Q: The target is a transposase IS110-like N-terminal domain-containing protein from an unclassified Hymenobacter.

Target sequence: MRAASPLTPLKYVVGIDIAKDTFVACFGHIDTSQHLSFGKETTFANTLAGFTALLVWTAKQQVVAAPQWFVVEATGVYYEELAYFLADNAQALSVLLPNKVKHFA

Starting antibody Fv: VH: EVKLVESGGGLVAPGGSLKLSCAASGFTFSDHAMSWVRQTPEKRLEWVAYIQPVGSEIYYPDTVKGRFTISRDNAKNTLYLQMSSLKSEDTAIYYCIRTYRGIAYWGQGTTLTVSS VL: DVLMTQTPLSLPVSLGDQASISCRSSQTVFELLGSYPLEWYLQKPGQSPKLLIYRASNRESGVPDRFSGSGSGTDFTLKISRVEAEDLGVYYCFQSRLGRITFGGGTKLEIK

The predicted pose of the binder on its target:
Amino acid sequence: MRAASPLTPLKYVVGIDIAKDTFVACFGHIDTSQHLSFGKETTFANTLAGFTALLVWTAKQQVVAAPQWFVVEATGVYYEELAYFLADNAQALSVLLPNKVKHFA
Amino acid sequence: EVKLVESGGGLVAPGGSLKLSCAASGFTFSDHAMSWVRQTPEKRLEWVAYIQPVGSEIYYPDTVKGRFTISRDNAKNTLYLQMSSLKSEDTAIYYCIRTYRGIAYWGQGTTLTVSS
Amino acid sequence: DVLMTQTPLSLPVSLGDQASISCRSSQTVFELLGSYPLEWYLQKPGQSPKLLIYRASNRESGVPDRFSGSGSGTDFTLKISRVEAEDLGVYYCFQSRLGRITFGGGTKLEIK
């Protein structure tokens, strides 16, 4: 009988929907079966303290240690401070155009 | 005003140990990644350690891995570098670094001399 | 691992000359928010390095306009249009990526 590990994450994906004063983060993963699943969602302040809280929150979401990748929608300039913070904190980041986010959702 | 003040440097014999400190003020220390960088007597600059704001991610180059330990106390706004098994090649000025928006802020430096 | 190669290692000049310093990265320096995260520093004797240029081409506050940075990808240049005595010292390029910091080997700008 082959062993299956469909719940073992290969990588984590953190989706960010950012606004002027807050952002929503959605934590997801891609498993060994190549399935993308999203789970918990939390709102954070669009501030340095909120960005720190985001990092703490993502660390708590990891069931097993695996690489994580942030994805943020480019809505005006509101994502720029988060982008700098993630870069300063050694986090991988992709910035998406708004209409591409619709096509992927 | 951002201030980073290193201390704890001195003269140590090969194989010895020393702990450096960096007192931070003028910013919310607990929200910033911090690094140690050293400058050798030959004026080469070398990165030696990195730590995230909450201490969960820590990186070292191979040259110091296993001998140096970076840590932080966010309640005291202090960054540390514990150094052990010191070699003559570790002789340098050690700088505490805060990176913010991709820009490095440097402390004044503290000097470690490893000599018999 | 990224290697930053800086040339020349020594750059003798007369006051008023133009000076040009090159920094080459072994790997592409990727843009962040439309800018290359590469910095230039000047270190004078007895001092810590001081920021001159950030994001490849932006002068730090208080830096004279005779300093300019340029470049993209793997190749970056610092130029000084008219060297003054206060410009003497060692120049370093600097890259930070994924928690790792890499420096060029330095260029000593000196009179002759």
């Amino acid at each position: 009988m082959r062993a299956a590990s469909p719940l073992t994450p290969l990588k984590y994906v953190v989706g960010i929907d950012i606004a002027k004063d807050t952002f929503v983060a959605c934590f997801g993963h891609i498993d060994t079966s190549q399935h993308l699943s999203f789970g918990k969602e939390t709102t954070f302040a669009n501030t340095l303290a909120g960005f720190t809280a985001l990092l703490v929150w993502t660390a708590k979401q990891q069931v097993v240690a695996a690489p994580q990748w942030f994805v943020v929608e480019a809505t005006g300039v509101y994502y720029e401070e988060l982008a700098y913070f993630l870069a300063d904190n050694a986090q991988a980041l992709s910035v998406l155009l708004p209409n591409k986010v619709k096509h992927f959702a | 005003e951002v201030k980073l003040v290193e201390s704890g440097g001195g003269l140590v014999a090969p194989g010895g140990s020393l702990k450096l400190s960096c007192a931070a003020s003028g910013f919310t220390f607990s929200d910033h990644a911090m690094s140690w960088v050293r400058q050798t007597p030959e004026k080469r600059l070398e990165w030696v350690a990195y730590i995230q704001p909450v201490g969960s991610e820590i990186y070292y180059p191979d040259t110091v891995k296993g001998r140096f330990t970076i840590s932080r106390d966010n309640a005291k706004n202090t960054l540390y570098l514990q150094m052990s098994s010191l070699k003559s090649e570790d002789t340098a000025i050690y700088y505490c670094i805060r990176t913010y928006r991709g820009i490095a802020y440097w402390g004044q430096g503290t000097t470690l001399t490893v000599s018999s | 691992d990224v290697l930053m190669t800086q040339t020349p290692l020594s750059l003798p000049v007369s006051l008023g000359d133009q000076a040009s310093i090159s920094c080459r990265s072994s790997q592409t320096v990727f843009e962040l928010l439309g800018s290359y995260p590469l910095e230039w520093y000047l270190q004078k004797p007895g001092q810590s390095p001081k920021l001159l240029i950030y994001r490849a081409s932006n002068r730090e506050s208080g830096v004279p306009d005779r300093f300019s940075g340029s470049g993209s990808g793997t190749d970056f240049t610092l130029k000084i249009s008219r060297v003054e005595a206060e410009d003497l010292g060692v120049y370093y390029c600097f890259q930070s990526r994924l928690g790792r910091i890499t420096f060029g080997g330095g260029t000593k700008l000196e009179i002759k």

A: All structures and outcomes discussed here are computed predictions, not laboratory measurements.

Q: The first round is T99I in CDR-H3 of the heavy chain (HC), numbering sequentially along each chain. HC Thr99 only grazes target Asp88. What happens?

A: The modelled interface improves, and this design becomes the parent for further substitutions. HC Ile99 rests against Asp88, and HC Tyr59 gains contact with target Ala90. A nonpolar side chain may suit this spot better than threonine's hydroxyl.

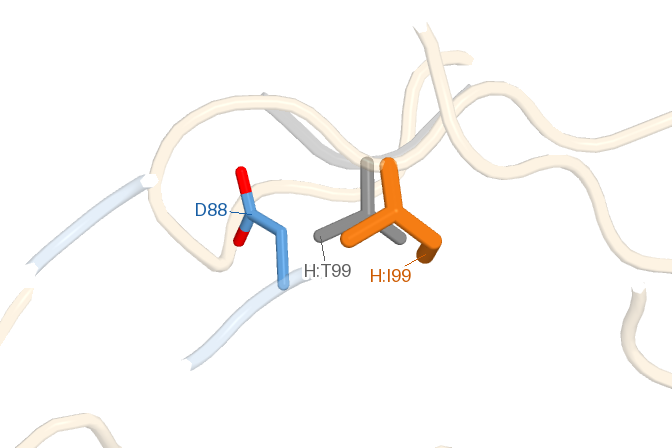
HC T99I beside target Asp88, with the old side chain gray, the new one orange and the target blue. Throughout, dashed lines are the polar contacts of just the one model drawn; only those that persist from model to model count as bonds in the text.

Q: Next, HC D31Y in CDR-H1 comes with light chain (LC) S35K and P37Q in CDR-L1. HC Asp31 touches target Leu48 and hydrogen-bonds to target Thr52, while neither LC residue has a lasting contact. How do they fare?

A: The modelled interface improves, and all three enter the parent. HC Tyr31 lies across target Leu48, Ala49 and Thr52. LC Lys35 stays free and LC Gln37 brushes target Tyr84, while LC Phe30 and Leu32 pick up target Ala87 and Ala83, respectively. Broader coverage of the helices may help, but no single substitution can take the credit.

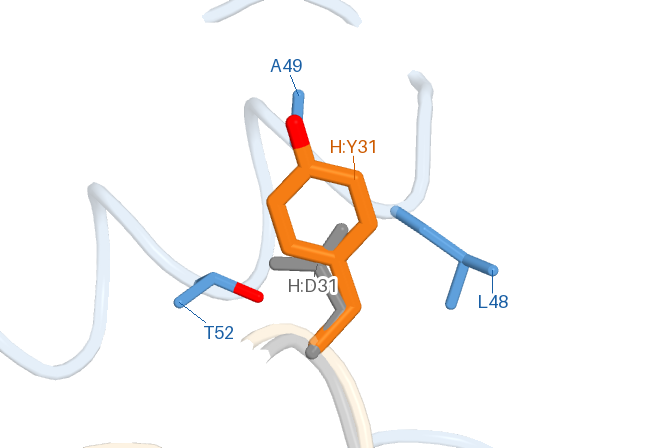
HC D31Y with target Leu48, Ala49 and Thr52.

Q: HC Glu57 in CDR-H2 has no stable contact with the target. What does E57K do?

A: The modelled interface is essentially unchanged, so the parent stays. Lysine finds no partner either, which probably explains why reversing the charge matters little.

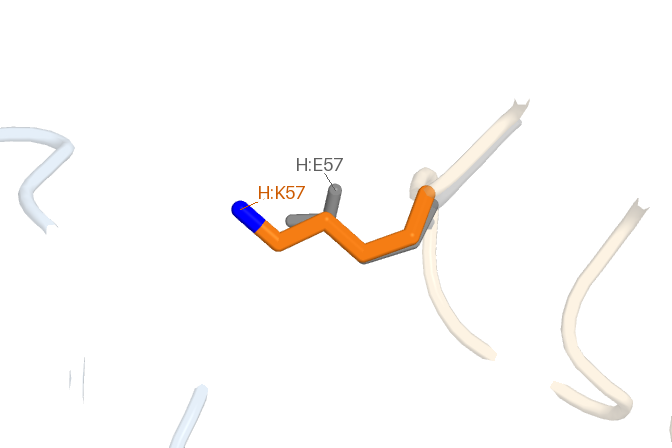
HC E57K, with no target residue near enough to draw.

Q: What about HC Y31N, replacing the ring that covers target Leu48, Ala49 and Thr52?

A: The modelled interface holds steady, and the parent keeps tyrosine. HC Asn31 gives up Ala49 but touches Leu48 and hydrogen-bonds to Thr52. That polar bond may make up for the smaller surface.

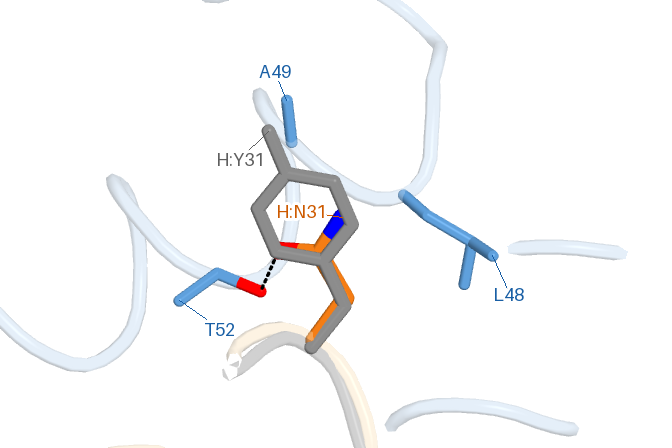
HC Y31N with target Leu48, Ala49 and Thr52.

Q: LC Leu32 in CDR-L1 sits against target Ala83 and Tyr84. How does L32W turn out?

A: The modelled interface deteriorates, and leucine stays. LC Trp32 keeps both contacts and adds target Ala87 and Val95, while HC Tyr50 gains target Ala90. However, neighboring LC Leu33 leaves target Tyr79, Glu80 and Tyr84 for Val95 and Leu97. The bulky ring seems to shift the pose, pulling that leucine off a helical patch that suits it.

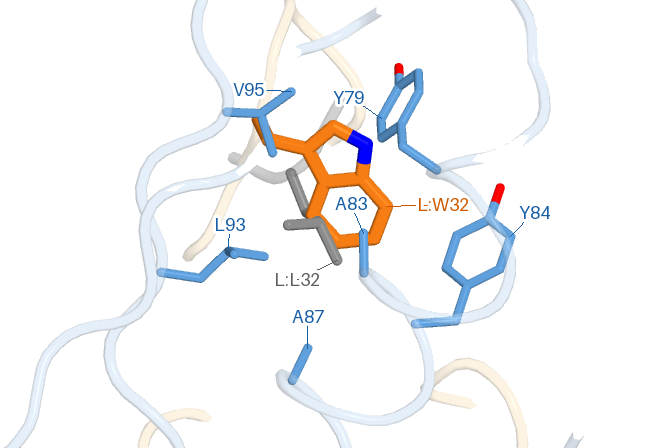
LC L32W, with the old binder laid onto the new pose, near target Tyr79, Ala83, Tyr84, Ala87, Leu93 and Val95.

Q: HC Arg101 in CDR-H3 forms a salt bridge with target Glu81, leans on target Tyr84 and hydrogen-bonds through its backbone to target Asp88. What follows from R101Q?

A: There is little change in the modelled interface, and the parent stands. HC Gln101 loses the salt bridge but preserves the Tyr84 contact and the backbone bond, which suggests that the charge pair is dispensable.

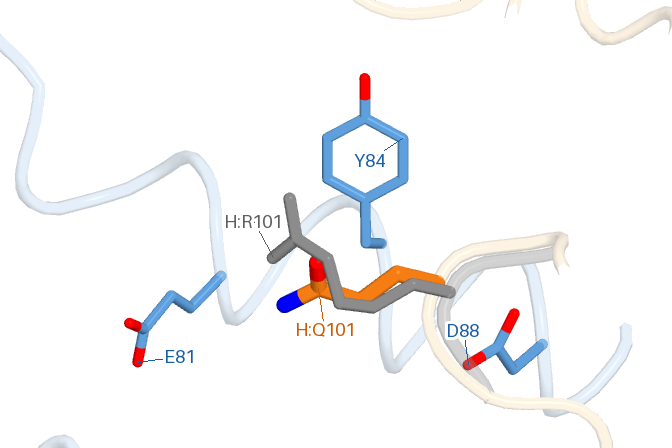
HC R101Q with target Glu81, Tyr84 and Asp88.

Q: The next round combines HC Y50W in CDR-H2, LC F30Y, and LC G99Q in CDR-L3. HC Tyr50 hydrogen-bonds to the backbone of target Asp88, LC Phe30 meets target Ala87, and LC Gly99 skims target Ala90. What is the result?

A: The modelled interface comes out about level, and none is adopted. HC Trp50 trades the bond for contact with target Asn89, LC Tyr30 hardly reaches Ala87, and LC Gln99 settles against Ala90. HC Gln52 also loses its bond to the Asn89 backbone, and HC Tyr59 leaves Ala90. Gains and losses may cancel.

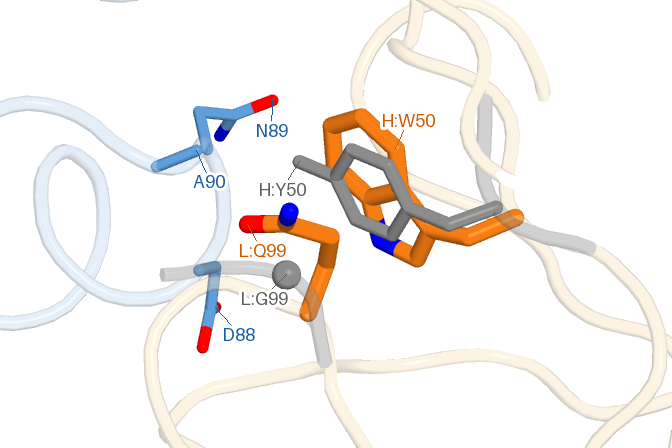
HC Y50W and LC G99Q with target Asp88, Asn89 and Ala90.

Q: Now take HC Y59F, HC R101F and LC K35W. HC Tyr59 in CDR-H2 touches target Ala90, HC Arg101 engages target Glu81, Tyr84 and Asp88, and LC Lys35 has no regular partner. What happens?

A: Together they make the modelled interface deteriorate, so they are dropped. HC Phe59 still meets Ala90, and LC Trp35 grazes Tyr84. HC Phe101 keeps the backbone bond and lies against target Glu81, Tyr84 and Phe85. A nonpolar ring beside the Glu81 carboxylate could be costly, though this round cannot single out a cause.

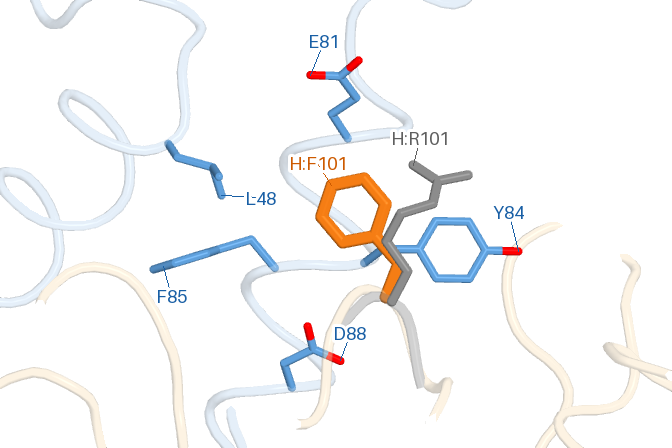
HC R101F with target Leu48, Glu81, Tyr84, Phe85 and Asp88.

Q: Returning to HC Tyr31, which spans target Leu48, Ala49 and Thr52, what does Y31K do?

A: The modelled interface deteriorates sharply, and tyrosine remains. HC Lys31 holds only Leu48. HC Tyr100 loses target Leu48, and HC Tyr59 and LC Leu98 lose target Ala90, with Leu98 moving to target Ala92 and HC Tyr50 picking up Ala90. Aspartate, asparagine and tyrosine all engage Thr52, so a long, positively charged side chain that fails to do so may unsettle the wider fit.

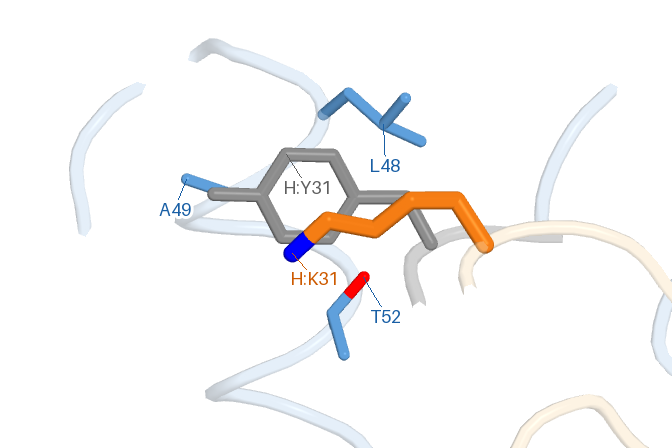
HC Y31K with target Leu48, Ala49 and Thr52.

Q: And HC I99L, where isoleucine rests against target Asp88?

A: The modelled interface is much the same, leaving the parent in place. HC Leu99 makes only glancing contact with Asp88, so isoleucine's advantage over threonine may owe more to nonpolar character than to that contact.

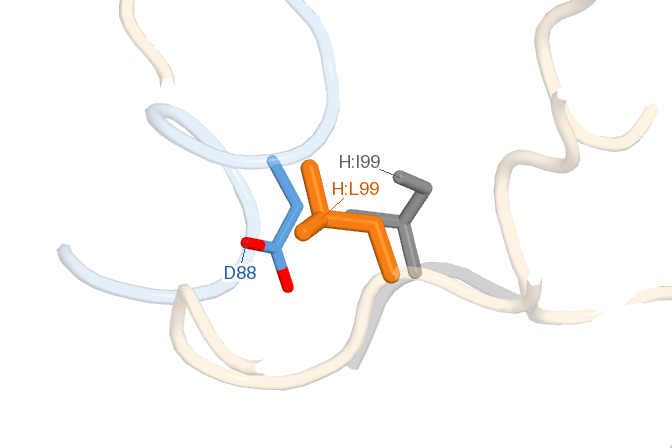
HC I99L with target Asp88.

Q: Another round joins HC I99V, HC R101S and LC L98K. HC Ile99 touches target Asp88, HC Arg101 meets target Glu81, Tyr84 and Asp88, and LC Leu98 in CDR-L3 covers target Ala90. How does it compare?

A: It leaves the modelled interface roughly where it is, and the parent is retained. HC Val99 and LC Lys98 only brush their partners, and LC Arg55 loses a hydrogen bond to Tyr84. HC Ser101 lacks the salt bridge but keeps the Tyr84 contact and the backbone bond to Asp88, which may be what this position mainly supplies.

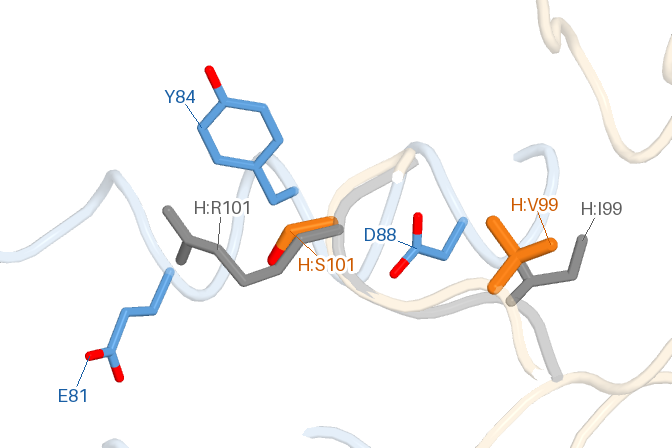
HC R101S and I99V with target Glu81, Tyr84 and Asp88.

Q: HC Tyr100 in CDR-H3 lies against target Leu48. What comes of Y100F?

A: No clear shift appears in the modelled interface, and tyrosine is kept. HC Phe100 meets Leu48 too, so the ring probably makes this contact with little help from the hydroxyl.

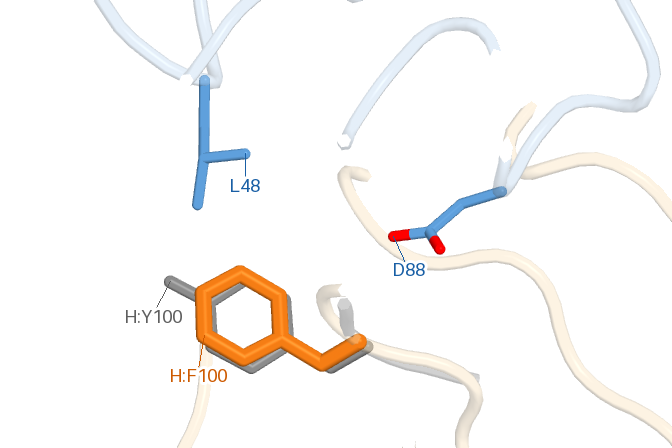
HC Y100F with target Leu48 and Asp88.

Q: What about HC H32Y with LC F30Y and S96N? HC His32 in CDR-H1 skims target Leu48, LC Phe30 sits on target Ala87, and LC Ser96 in CDR-L3 has no persistent contact.

A: Here the modelled interface deteriorates, and the set is discarded. HC Tyr32 presses on Leu48, LC Tyr30 eases away from Ala87, and LC Asn96 remains unengaged. HC Gln52 adds contact with target Asn89 and LC Leu98 with Ala87, while LC Leu32 loses target Ala83. These mixed changes do not readily explain the result.

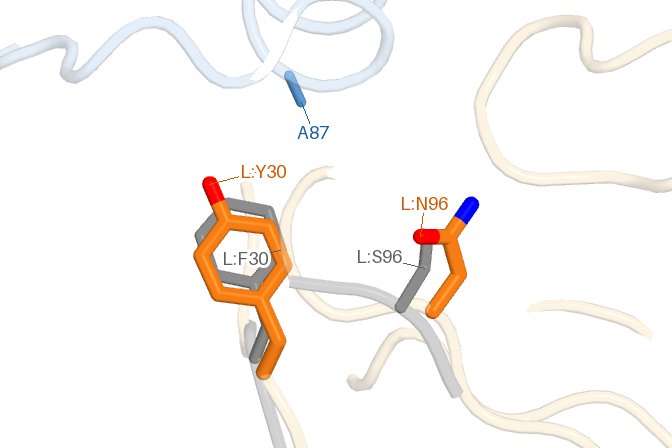
LC F30Y and S96N with target Ala87.

Q: HC Gln52 in CDR-H2 hydrogen-bonds to the backbone of target Asn89. What does Q52S bring?

A: The modelled interface deteriorates, so glutamine stays. HC Ser52 scarcely reaches Asn89, and the bond disappears. Serine can form hydrogen bonds but is probably too short to span this gap.

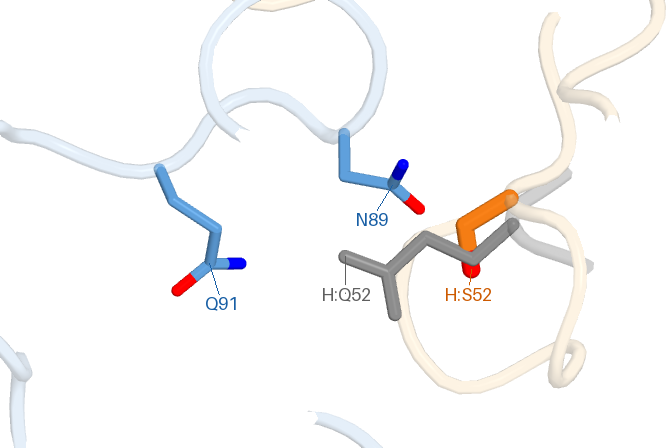
HC Q52S with target Asn89 and Gln91.

Q: Its neighbor HC Pro53 rests on target Asn89. How does P53A fare?

A: With alanine the modelled interface improves, giving a new parent. The HC Ala53 backbone hydrogen-bonds to Asn89, HC Gln52 nestles against target Leu55 and Asn89, and HC Tyr50 gains target Ala90. Proline has no backbone amide hydrogen to donate, so alanine plausibly supplies one and lets the loop sit closer.

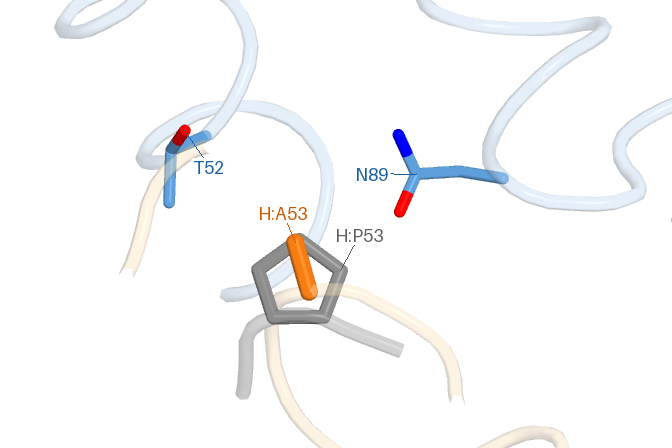
HC P53A with target Thr52 and Asn89.

Q: LC Arg55 in CDR-L2 lies against target Tyr84 and hydrogen-bonds to it. What is the effect of R55L?

A: The modelled interface neither gains nor loses appreciably, and the parent keeps arginine. LC Leu55 only grazes Tyr84, while LC Leu32 gains target Ala87. Other binder residues around Tyr84 may cushion the loss.

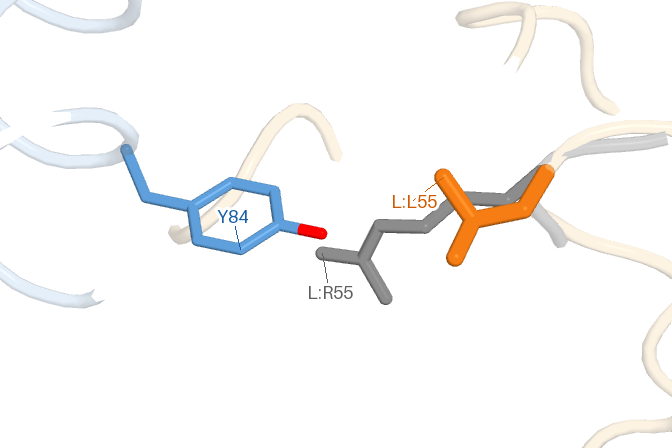
LC R55L with target Tyr84.

Q: In this parent, LC Leu32 touches target Tyr84. What does L32G do?

A: The modelled interface stays about even, and the substitution is not carried forward. LC Gly32 makes no lasting contact. Taken with the tryptophan result, this suggests that the position tolerates losing its side chain better than gaining bulk.

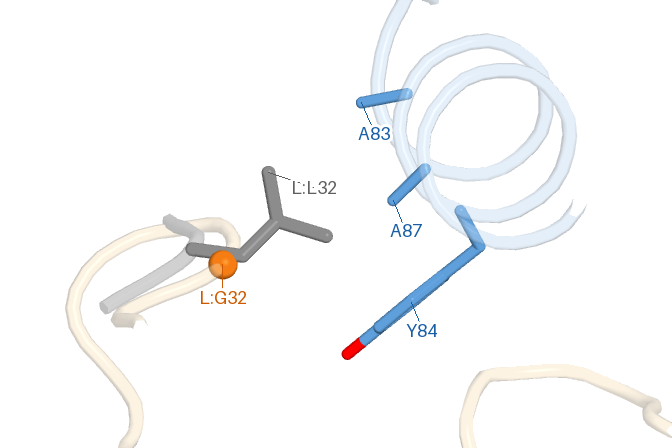
LC L32G with target Ala83, Tyr84 and Ala87.

Q: Which design is best overall?

A: It is the parent carrying HC D31Y, P53A and T99I with LC S35K and P37Q. Its modelled interface improves greatly on the starting one and is predicted with confidence.

Final sequence: VH: EVKLVESGGGLVAPGGSLKLSCAASGFTFSYHAMSWVRQTPEKRLEWVAYIQAVGSEIYYPDTVKGRFTISRDNAKNTLYLQMSSLKSEDTAIYYCIRIYRGIAYWGQGTTLTVSS VL: DVLMTQTPLSLPVSLGDQASISCRSSQTVFELLGKYQLEWYLQKPGQSPKLLIYRASNRESGVPDRFSGSGSGTDFTLKISRVEAEDLGVYYCFQSRLGRITFGGGTKLEIK

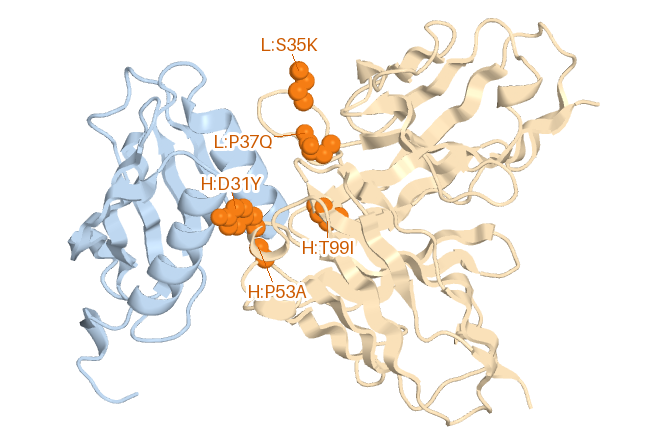
The whole final complex, with the target pale blue, the binder pale orange and side chains that differ from the start as orange spheres.

Q: What does this target want from a binder?

A: The predictions favor hydrogen bonds around target Asp88 and Asn89, where a helix ends. These come from the side chains of HC Tyr50 and Gln52 and the backbones of HC Ala53, Arg101 and Gly102. HC position 52 appears to need a polar side chain with reach, 53 a free backbone amide, and 99 an aliphatic side chain.

They also favor coverage of the helical surfaces. At HC position 31, tyrosine or asparagine engages both target Leu48 and Thr52, and either tyrosine or phenylalanine at HC 100 meets Leu48. LC Leu33 covers target Tyr79, Glu80, Ala83 and Tyr84, though it is never itself substituted. Charge seems to matter little at HC 57, HC 101 and LC 55.

The predictions disfavor lysine at HC 31 most strongly, along with serine at HC 52, proline at HC 53 and tryptophan at LC 32. Larger rings often add contacts here without improving the modelled interface, so a substitution is best judged by what happens to its neighbors as well.